Side-chain changes in a minibinder against a bacterial HEPN domain-containing protein

The target is a HEPN domain-containing protein from bacteria.

Target sequence: MNLTIKGRKRIYLLRTLLEIPKYFLLETKMTYEEFLEESLSKGLLRRQKSDLRAVEKLILRARKDLKTAKANINIDEGIAYTVAYLAMLHAARAFILLKGFRPADGYQHKTVVEFMSHFLGKEFKVIVEQFDRMRRKRNIFTYEIDISISKSEASNALDTATRFVNLIKDIIQKGNPQMEFKF

Starting binder sequence: MSEEAKEEMRRVAYAKIREVFKIDSQKEREAAPTRAFREVLVQFAGGGPITSDLFDAAYDIFAEMVVKVDDEQ

Here is the predicted structure of the unmutated complex.
Amino acid sequence: MNLTIKGRKRIYLLRTLLEIPKYFLLETKMTYEEFLEESLSKGLLRRQKSDLRAVEKLILRARKDLKTAKANINIDEGIAYTVAYLAMLHAARAFILLKGFRPADGYQHKTVVEFMSHFLGKEFKVIVEQFDRMRRKRNIFTYEIDISISKSEASNALDTATRFVNLIKDIIQKGNPQMEFKF
Amino acid sequence: MSEEAKEEMRRVAYAKIREVFKIDSQKEREAAPTRAFREVLVQFAGGGPITSDLFDAAYDIFAEMVVKVDDEQ
């Protein structure tokens, strides 16, 4: 009782920060091309030759992650949430590689989300915001041991990750119809 | 963002979060943290745009100060 009451304001405030919609608040005027030039100049991205086999392997990894997340929904909601997030990260990395880039070490998660925000544009702001919220939330429950993931939160994360992975797969396949994703 | 700017942001965030911790109204507690965070963003944008780097710095600092203020209660 006392521990629950004492910690309630911290947990409440941290969860309130998670609701702040980063990508709806940004006032960037940077084009995708300008974002690439700046990111390369700052060392946040590196050029890497596109390799369709490596792209396919990352998508396959993302699909396996979705299966692992689903299997953990009723076992360990935190693991289910984390692995659902990793599925999104791997799918986004597959797309970035297809475009001839990779995120630099130490900046992978934020750079990946920002890359997707610039590439996918305004019509996909909701799913990019969800991706970023999952990144932020995964950080918080790793950082704050008293925060737990509910079954509802893990299920919503899996649904979001599934939609994101399918979106990215469809975009990749539309531009490369010779690819077949055998999942 | 410079380390001096980050340290100033910590001082500002700390003060605002302390005021949020004093709020007893449930309705005000729902809006005040978001308002405080937005005020920090606007202040440290300094008339410029709210960038991804600014947002991320402010978010990390605000979360840090929430924990600090809570530990001091």

All structures here are computed models of target and binder, and all binding outcomes are predictions drawn from them rather than measurements.

The E30L swap is predicted to reduce affinity sharply relative to the starting design, which remains the parent, meaning the best design so far. E30, in the binder's second helix, hydrogen bonds through its backbone to target Y12. Leucine offers the same backbone groups, and the variant cannot be placed reliably on the target, so the contacts leave this loss unexplained.

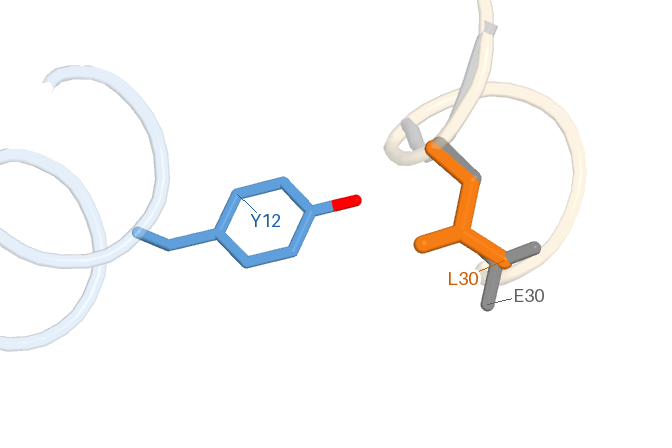
E30L beside target Y12, overlaid on the parent's pose, with the old side chain gray, the new one orange and the target's residues blue. The close-ups each come from a single predicted structure, whose polar contacts are dashed; the text counts only contacts that most of the models share.

With F55D/A63E, predicted binding worsens greatly, and no credible complex emerges. Both positions lie in the binder's third helix, where F55 rests against target I20, K22 and L25, and A63 grazes target L14 and L17. Placing carboxylates against this mostly nonpolar surface is probably costly, although either swap could be responsible.

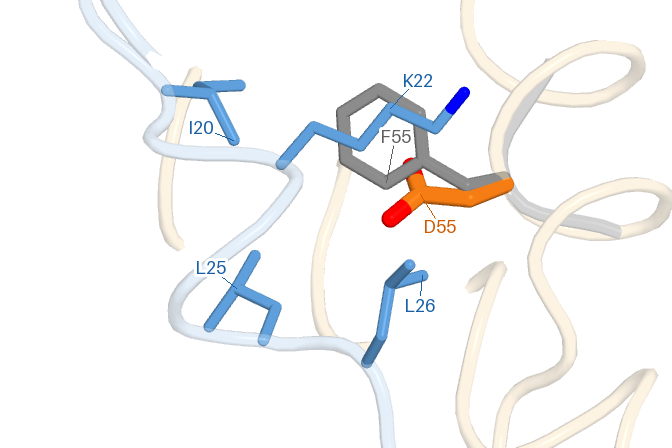
F55D overlaid on the parent's pose, with target I20, K22, L25 and L26.

The expected effect of Y59H/F62H on affinity is strongly detrimental. In the parent, both third-helix rings contact target L17, and Y59 also meets target R136. The variant has no well-defined binding mode. Histidine is smaller and more polar than either original residue, and so plausibly covers an exposed leucine less well.

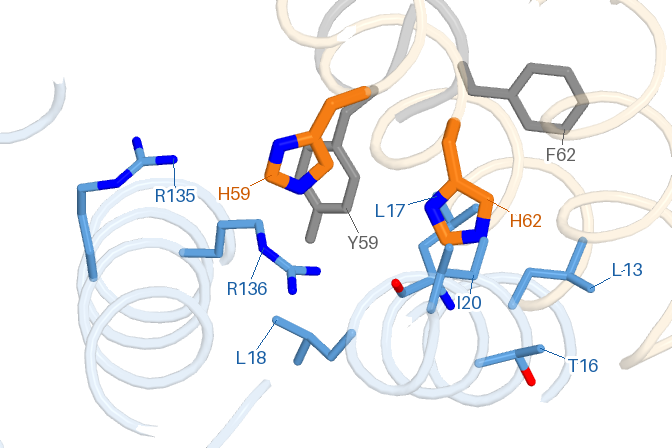
Y59H/F62H overlaid on the parent's pose, with target residues including L13, L17, I20 and R136.

If V66L is made, predicted binding falls steeply. V66, further along the third helix, sits against target R10, L13 and L14, whereas the leucine variant finds no dependable placement. Since both residues are hydrophobic, shape is the likely cause: leucine branches farther from the backbone and may fit poorly where valine's branch lies.

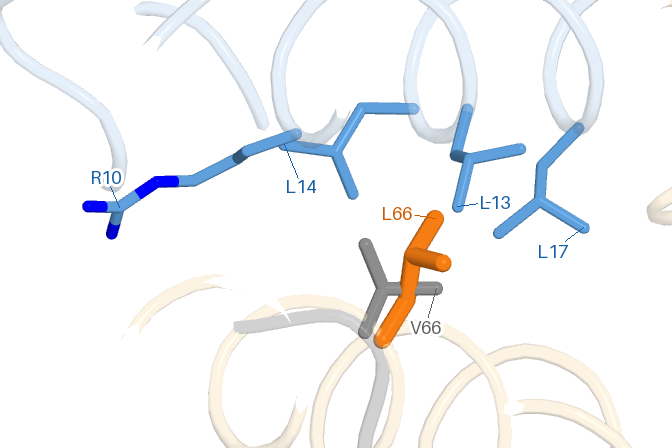
V66L overlaid on the parent's pose, with target R10, L13, L14 and L17.

The S25D/P33F pair is predicted to enhance affinity, and this variant becomes the parent. Loop position 25 makes no lasting target contact as either residue. In the second helix, F33 keeps the proline's contacts with target L13 and T16 and extends to L17. Nearby, binder Q26 and R29 settle against target Y12 and K9, respectively, while E30 loses its backbone hydrogen bond. Fuller coverage of the leucines is an attractive explanation, but the swaps are not tested separately.

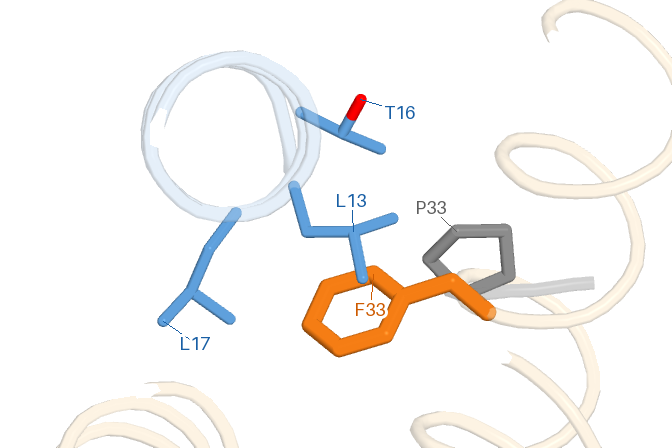
P33F with target L13, T16 and L17.

Predicted binding with E30A/V67I holds, and the parent is kept. By now E30 only brushes target Y12, L13 and T16, and alanine still brushes Y12 and T16, so the glutamate appears dispensable in this parent. In the third helix, I67 makes fuller contact with target R10 than valine does, and binder D53 gains a salt bridge to target K110, with no evident net benefit.

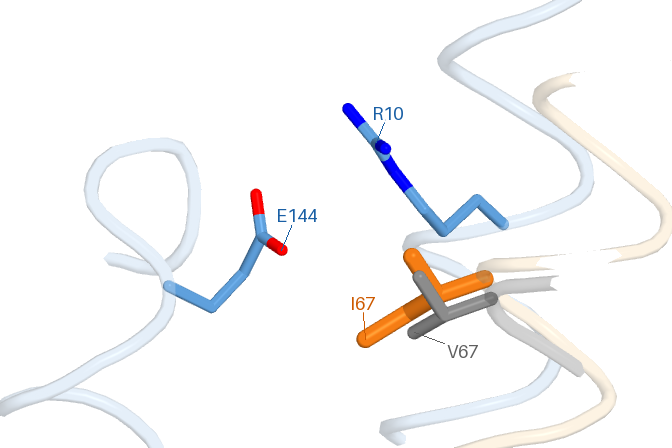
V67I with target R10 and E144.

For Q26E/Y59F, the computed effect on affinity is beneficial, and both swaps are carried forward. Position 26, in the second helix, lies against target Y12 before and after. F59 retains the tyrosine's contacts with target L17 and R136 and adds L18 and I140, suggesting that a ring without a hydroxyl settles better among these aliphatic side chains. Binder F55 also reaches target R136, and binder D53 pairs with target K110. A contribution from Q26E cannot be excluded.

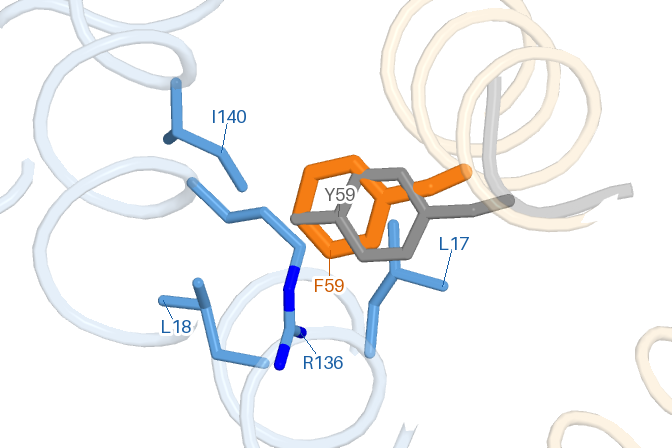
Y59F with target L17, L18, R136 and I140.

Making R29A/F33K sends predicted binding far down and leaves the complex unresolved. Binder R29 lies against target K9, so alanine would remove a contact but also a close approach of like charges. F33K replaces the ring covering target L13, T16 and L17 with a flexible, charged chain. That seems the likelier source of harm, though the pair does not establish it.

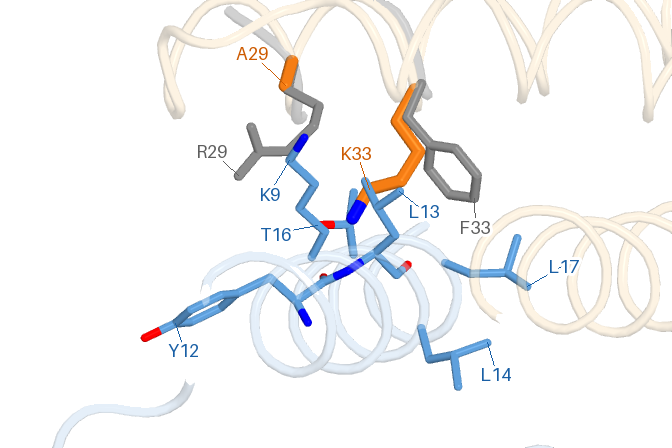
R29A/F33K overlaid on the parent's pose, with target residues including K9, L13, T16 and L17.

The D56E/D60E substitutions are predicted to be neutral and are not retained. In the third helix, D56 forms salt bridges with target K22, K110 and R135. Glutamate keeps those to K22 and R135 and still touches K110. Position 60 only skims target Y143, and as glutamate N139 as well. The long, flexible basic side chains of the target can apparently accommodate either acid at binder position 56.

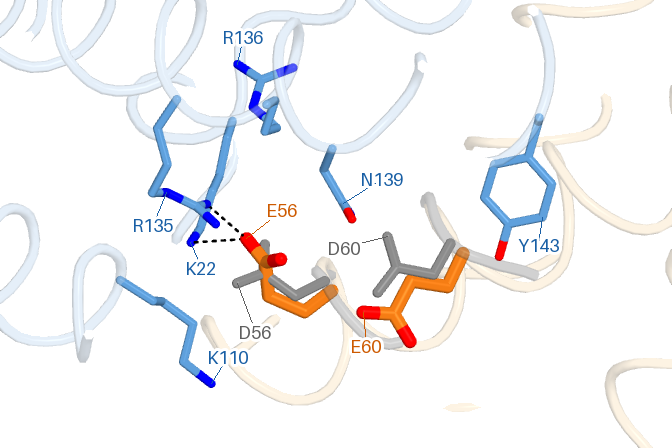
D56E/D60E with target K22, K110, R135, R136, N139 and Y143.

With R38S/V66I, modelled binding is essentially unchanged, so the parent stands. R38, in the second helix, has only glancing contact with target P21 and L25, which serine gives up. I66 meets target R10, L13 and L14 just as valine does. Isoleucine shares valine's branch at the beta carbon, which may explain why it is tolerated where leucine, of the same size, is not.

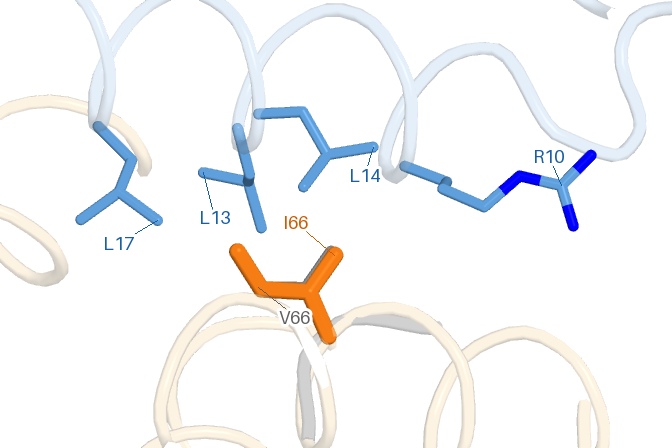
V66I with target R10, L13, L14 and L17.

The predicted effect of P49E is a gain in affinity, and this variant is the new parent. In the binder loop before the third helix, P49 touches target E27, while glutamate touches both E27 and T28. Neighboring binder I50 gains side-by-side contact and a further backbone hydrogen bond with E27. No new salt bridge appears, so the benefit may come from releasing the proline's backbone constraint and letting the two loops fit more closely.

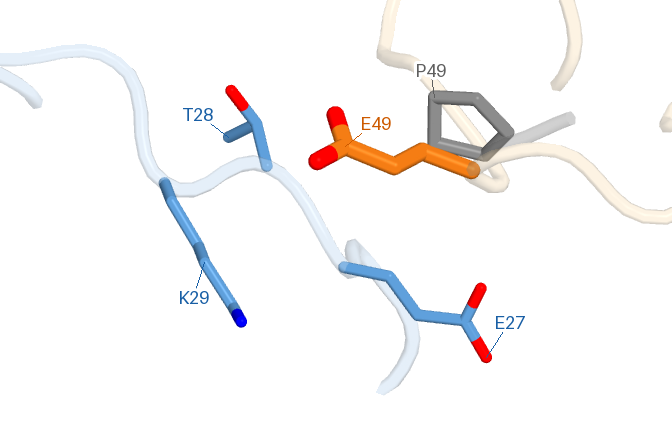
P49E with target E27, T28 and K29.

If D70E is introduced, predicted binding stays where it is, and the parent is unchanged. Near the end of the third helix, D70 already lies against target R10 and forms a salt bridge with it. Glutamate preserves this, hydrogen bonds to the R10 backbone and reaches target G7. These additions may be too exposed to water to repay the cost of ordering a longer side chain.

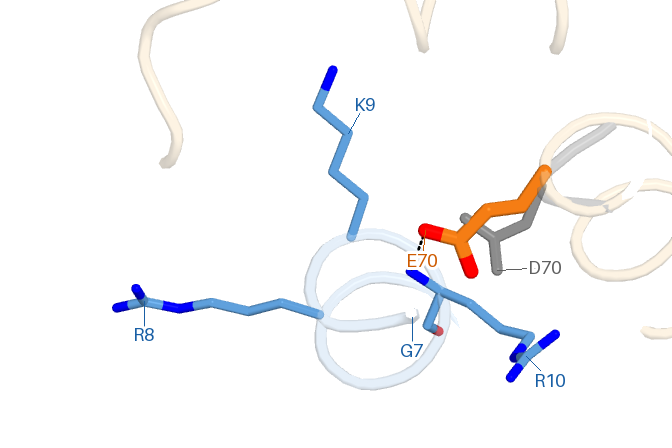
D70E with target G7, R8, K9 and R10.

The E30W/F59Y combination is predicted to reduce affinity greatly. W30 makes firmer contact with target Y12 and T16 than glutamate does, but Y59 loses target I140, and binder F55 parts from target R136. The restored hydroxyl may disturb the seating of the third helix. Bulk at position 30 could also be unfavorable, as E30L would suggest.

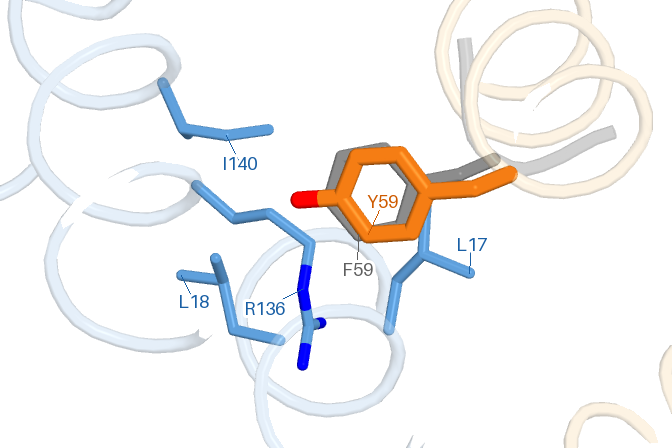
F59Y with target L17, L18, R136 and I140.

Predicted binding with D56A worsens severely. Alanine forfeits the salt bridges to target K22, K110 and R135, leaving only a faint contact with K110. Binder D53 also loses its bridge to K110, and binder I50 loosens from target E27, while new contacts between binder E49 and target K29 do not compensate. Taken with the tolerance of glutamate, this single swap points to the negative charge as the essential feature of position 56.

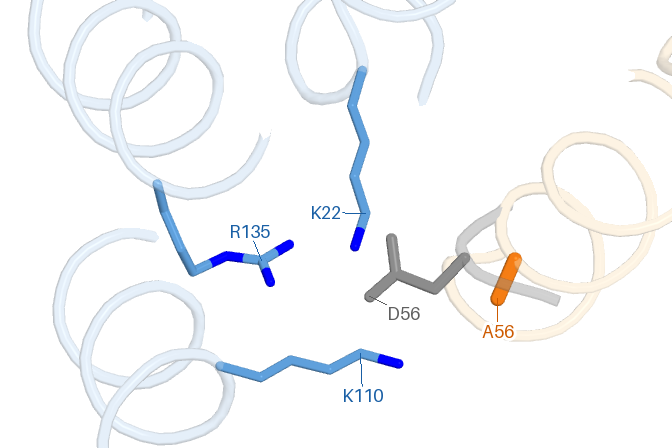
D56A with target K22, K110 and R135.

For E49K/F59Y, the expected effect on affinity is highly detrimental. K49 keeps target T28 but leaves E27, forming no salt bridge despite their opposite charges, and binder I50 loses a backbone hydrogen bond to E27. Y59 again fails to reach target I140. The recurrence casts suspicion on the tyrosine, although it is accompanied by another swap each time.

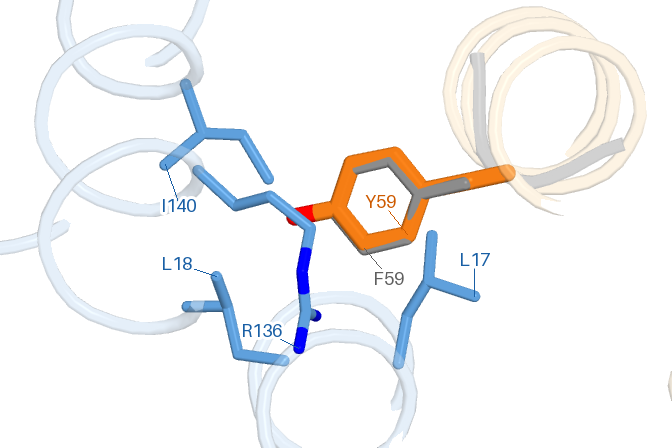
F59Y with target L17, L18, R136 and I140.

When E49L/A63F is made, predicted binding goes down. L49 keeps target E27 and trades T28 for K29. F63 turns alanine's light touch on target L14 and L17 into full contact and adds I140. However, binder D56 loses its salt bridge to target R135, and binder I50 lies less closely against E27. The larger ring may shift the helix at the expense of these interactions, or the loop swap may be responsible.

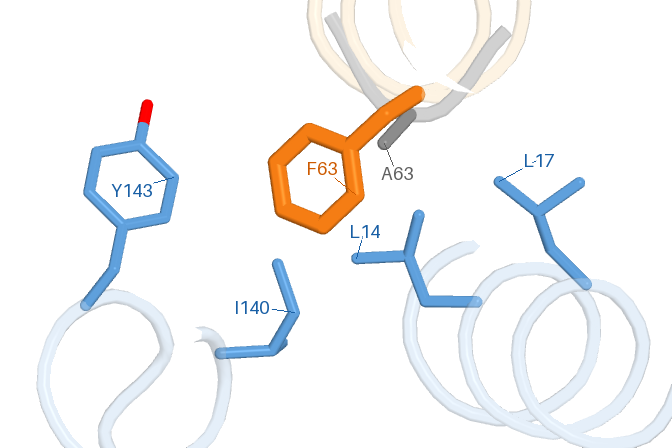
A63F with target L14, L17, I140 and Y143.

The G48N/F55M pair is predicted to lower affinity substantially. In the binder loop, asparagine loses the glycine's marginal contact with target E27. M55 keeps target K22 and gains L25 but gives up I20 and R136, while binder F59 exchanges target L18 and I140 for I20 and K22. The adjacent rings at 55 and 59 may therefore position one another, although replacing a flexible loop glycine could also contribute.

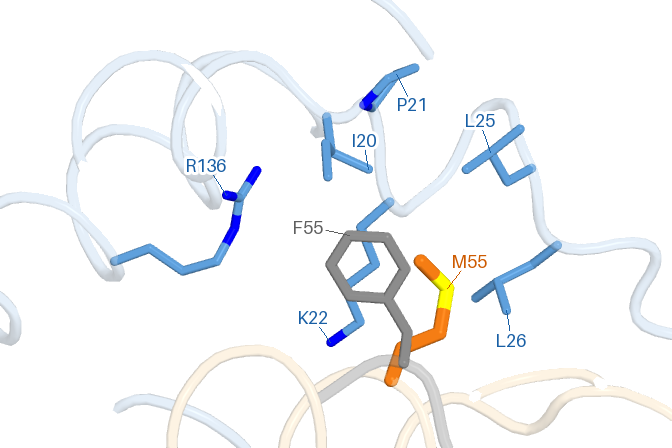
F55M with target I20, P21, K22, L25, L26 and R136.

The best design overall carries S25D/Q26E/P33F/P49E/Y59F. It is predicted to bind far better than the starting design, and its interface is modelled with confidence.

Final binder sequence: MSEEAKEEMRRVAYAKIREVFKIDDEKEREAAFTRAFREVLVQFAGGGEITSDLFDAAFDIFAEMVVKVDDEQ

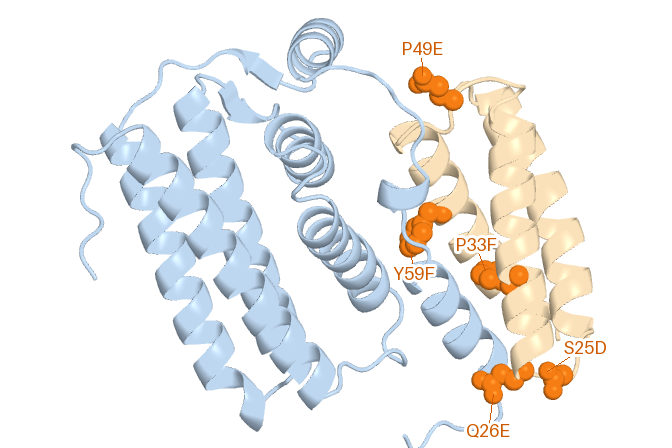
The whole final complex, with the target pale blue, the binder pale orange and the side chains that differ from the start as orange spheres.

The predictions favor a binder that covers the target's hydrophobic surface at L13, L14, L17, L18, I20 and I140 with well-fitted nonpolar side chains. Phenylalanine is favored at binder positions 33, 55, 59 and 62, with the caveat that each is varied only alongside another swap. Position 66 suits beta-branched valine or isoleucine, and position 63 is best left as alanine on present evidence. Binder V20, F21 and F37, which are never varied, complete this surface.

Around it, the models favor aspartate or glutamate at binder position 56, facing the target's basic cluster of K22, K110 and R135. Either acid serves at position 70, which pairs with target R10 alongside binder D71. Glutamate is preferred to proline at position 49, where the backbone of binder I50 bonds to target E27.

The clearest changes to avoid are alanine at 56 and leucine at 30 or 66, each predicted to be very damaging alone. Paired swaps also argue against charged or polar replacements for the aromatic residues, including tyrosine at 59, and against methionine at 55 or tryptophan at 30. Added contact, as at positions 63, 67 and 70, is not by itself enough to raise predicted affinity.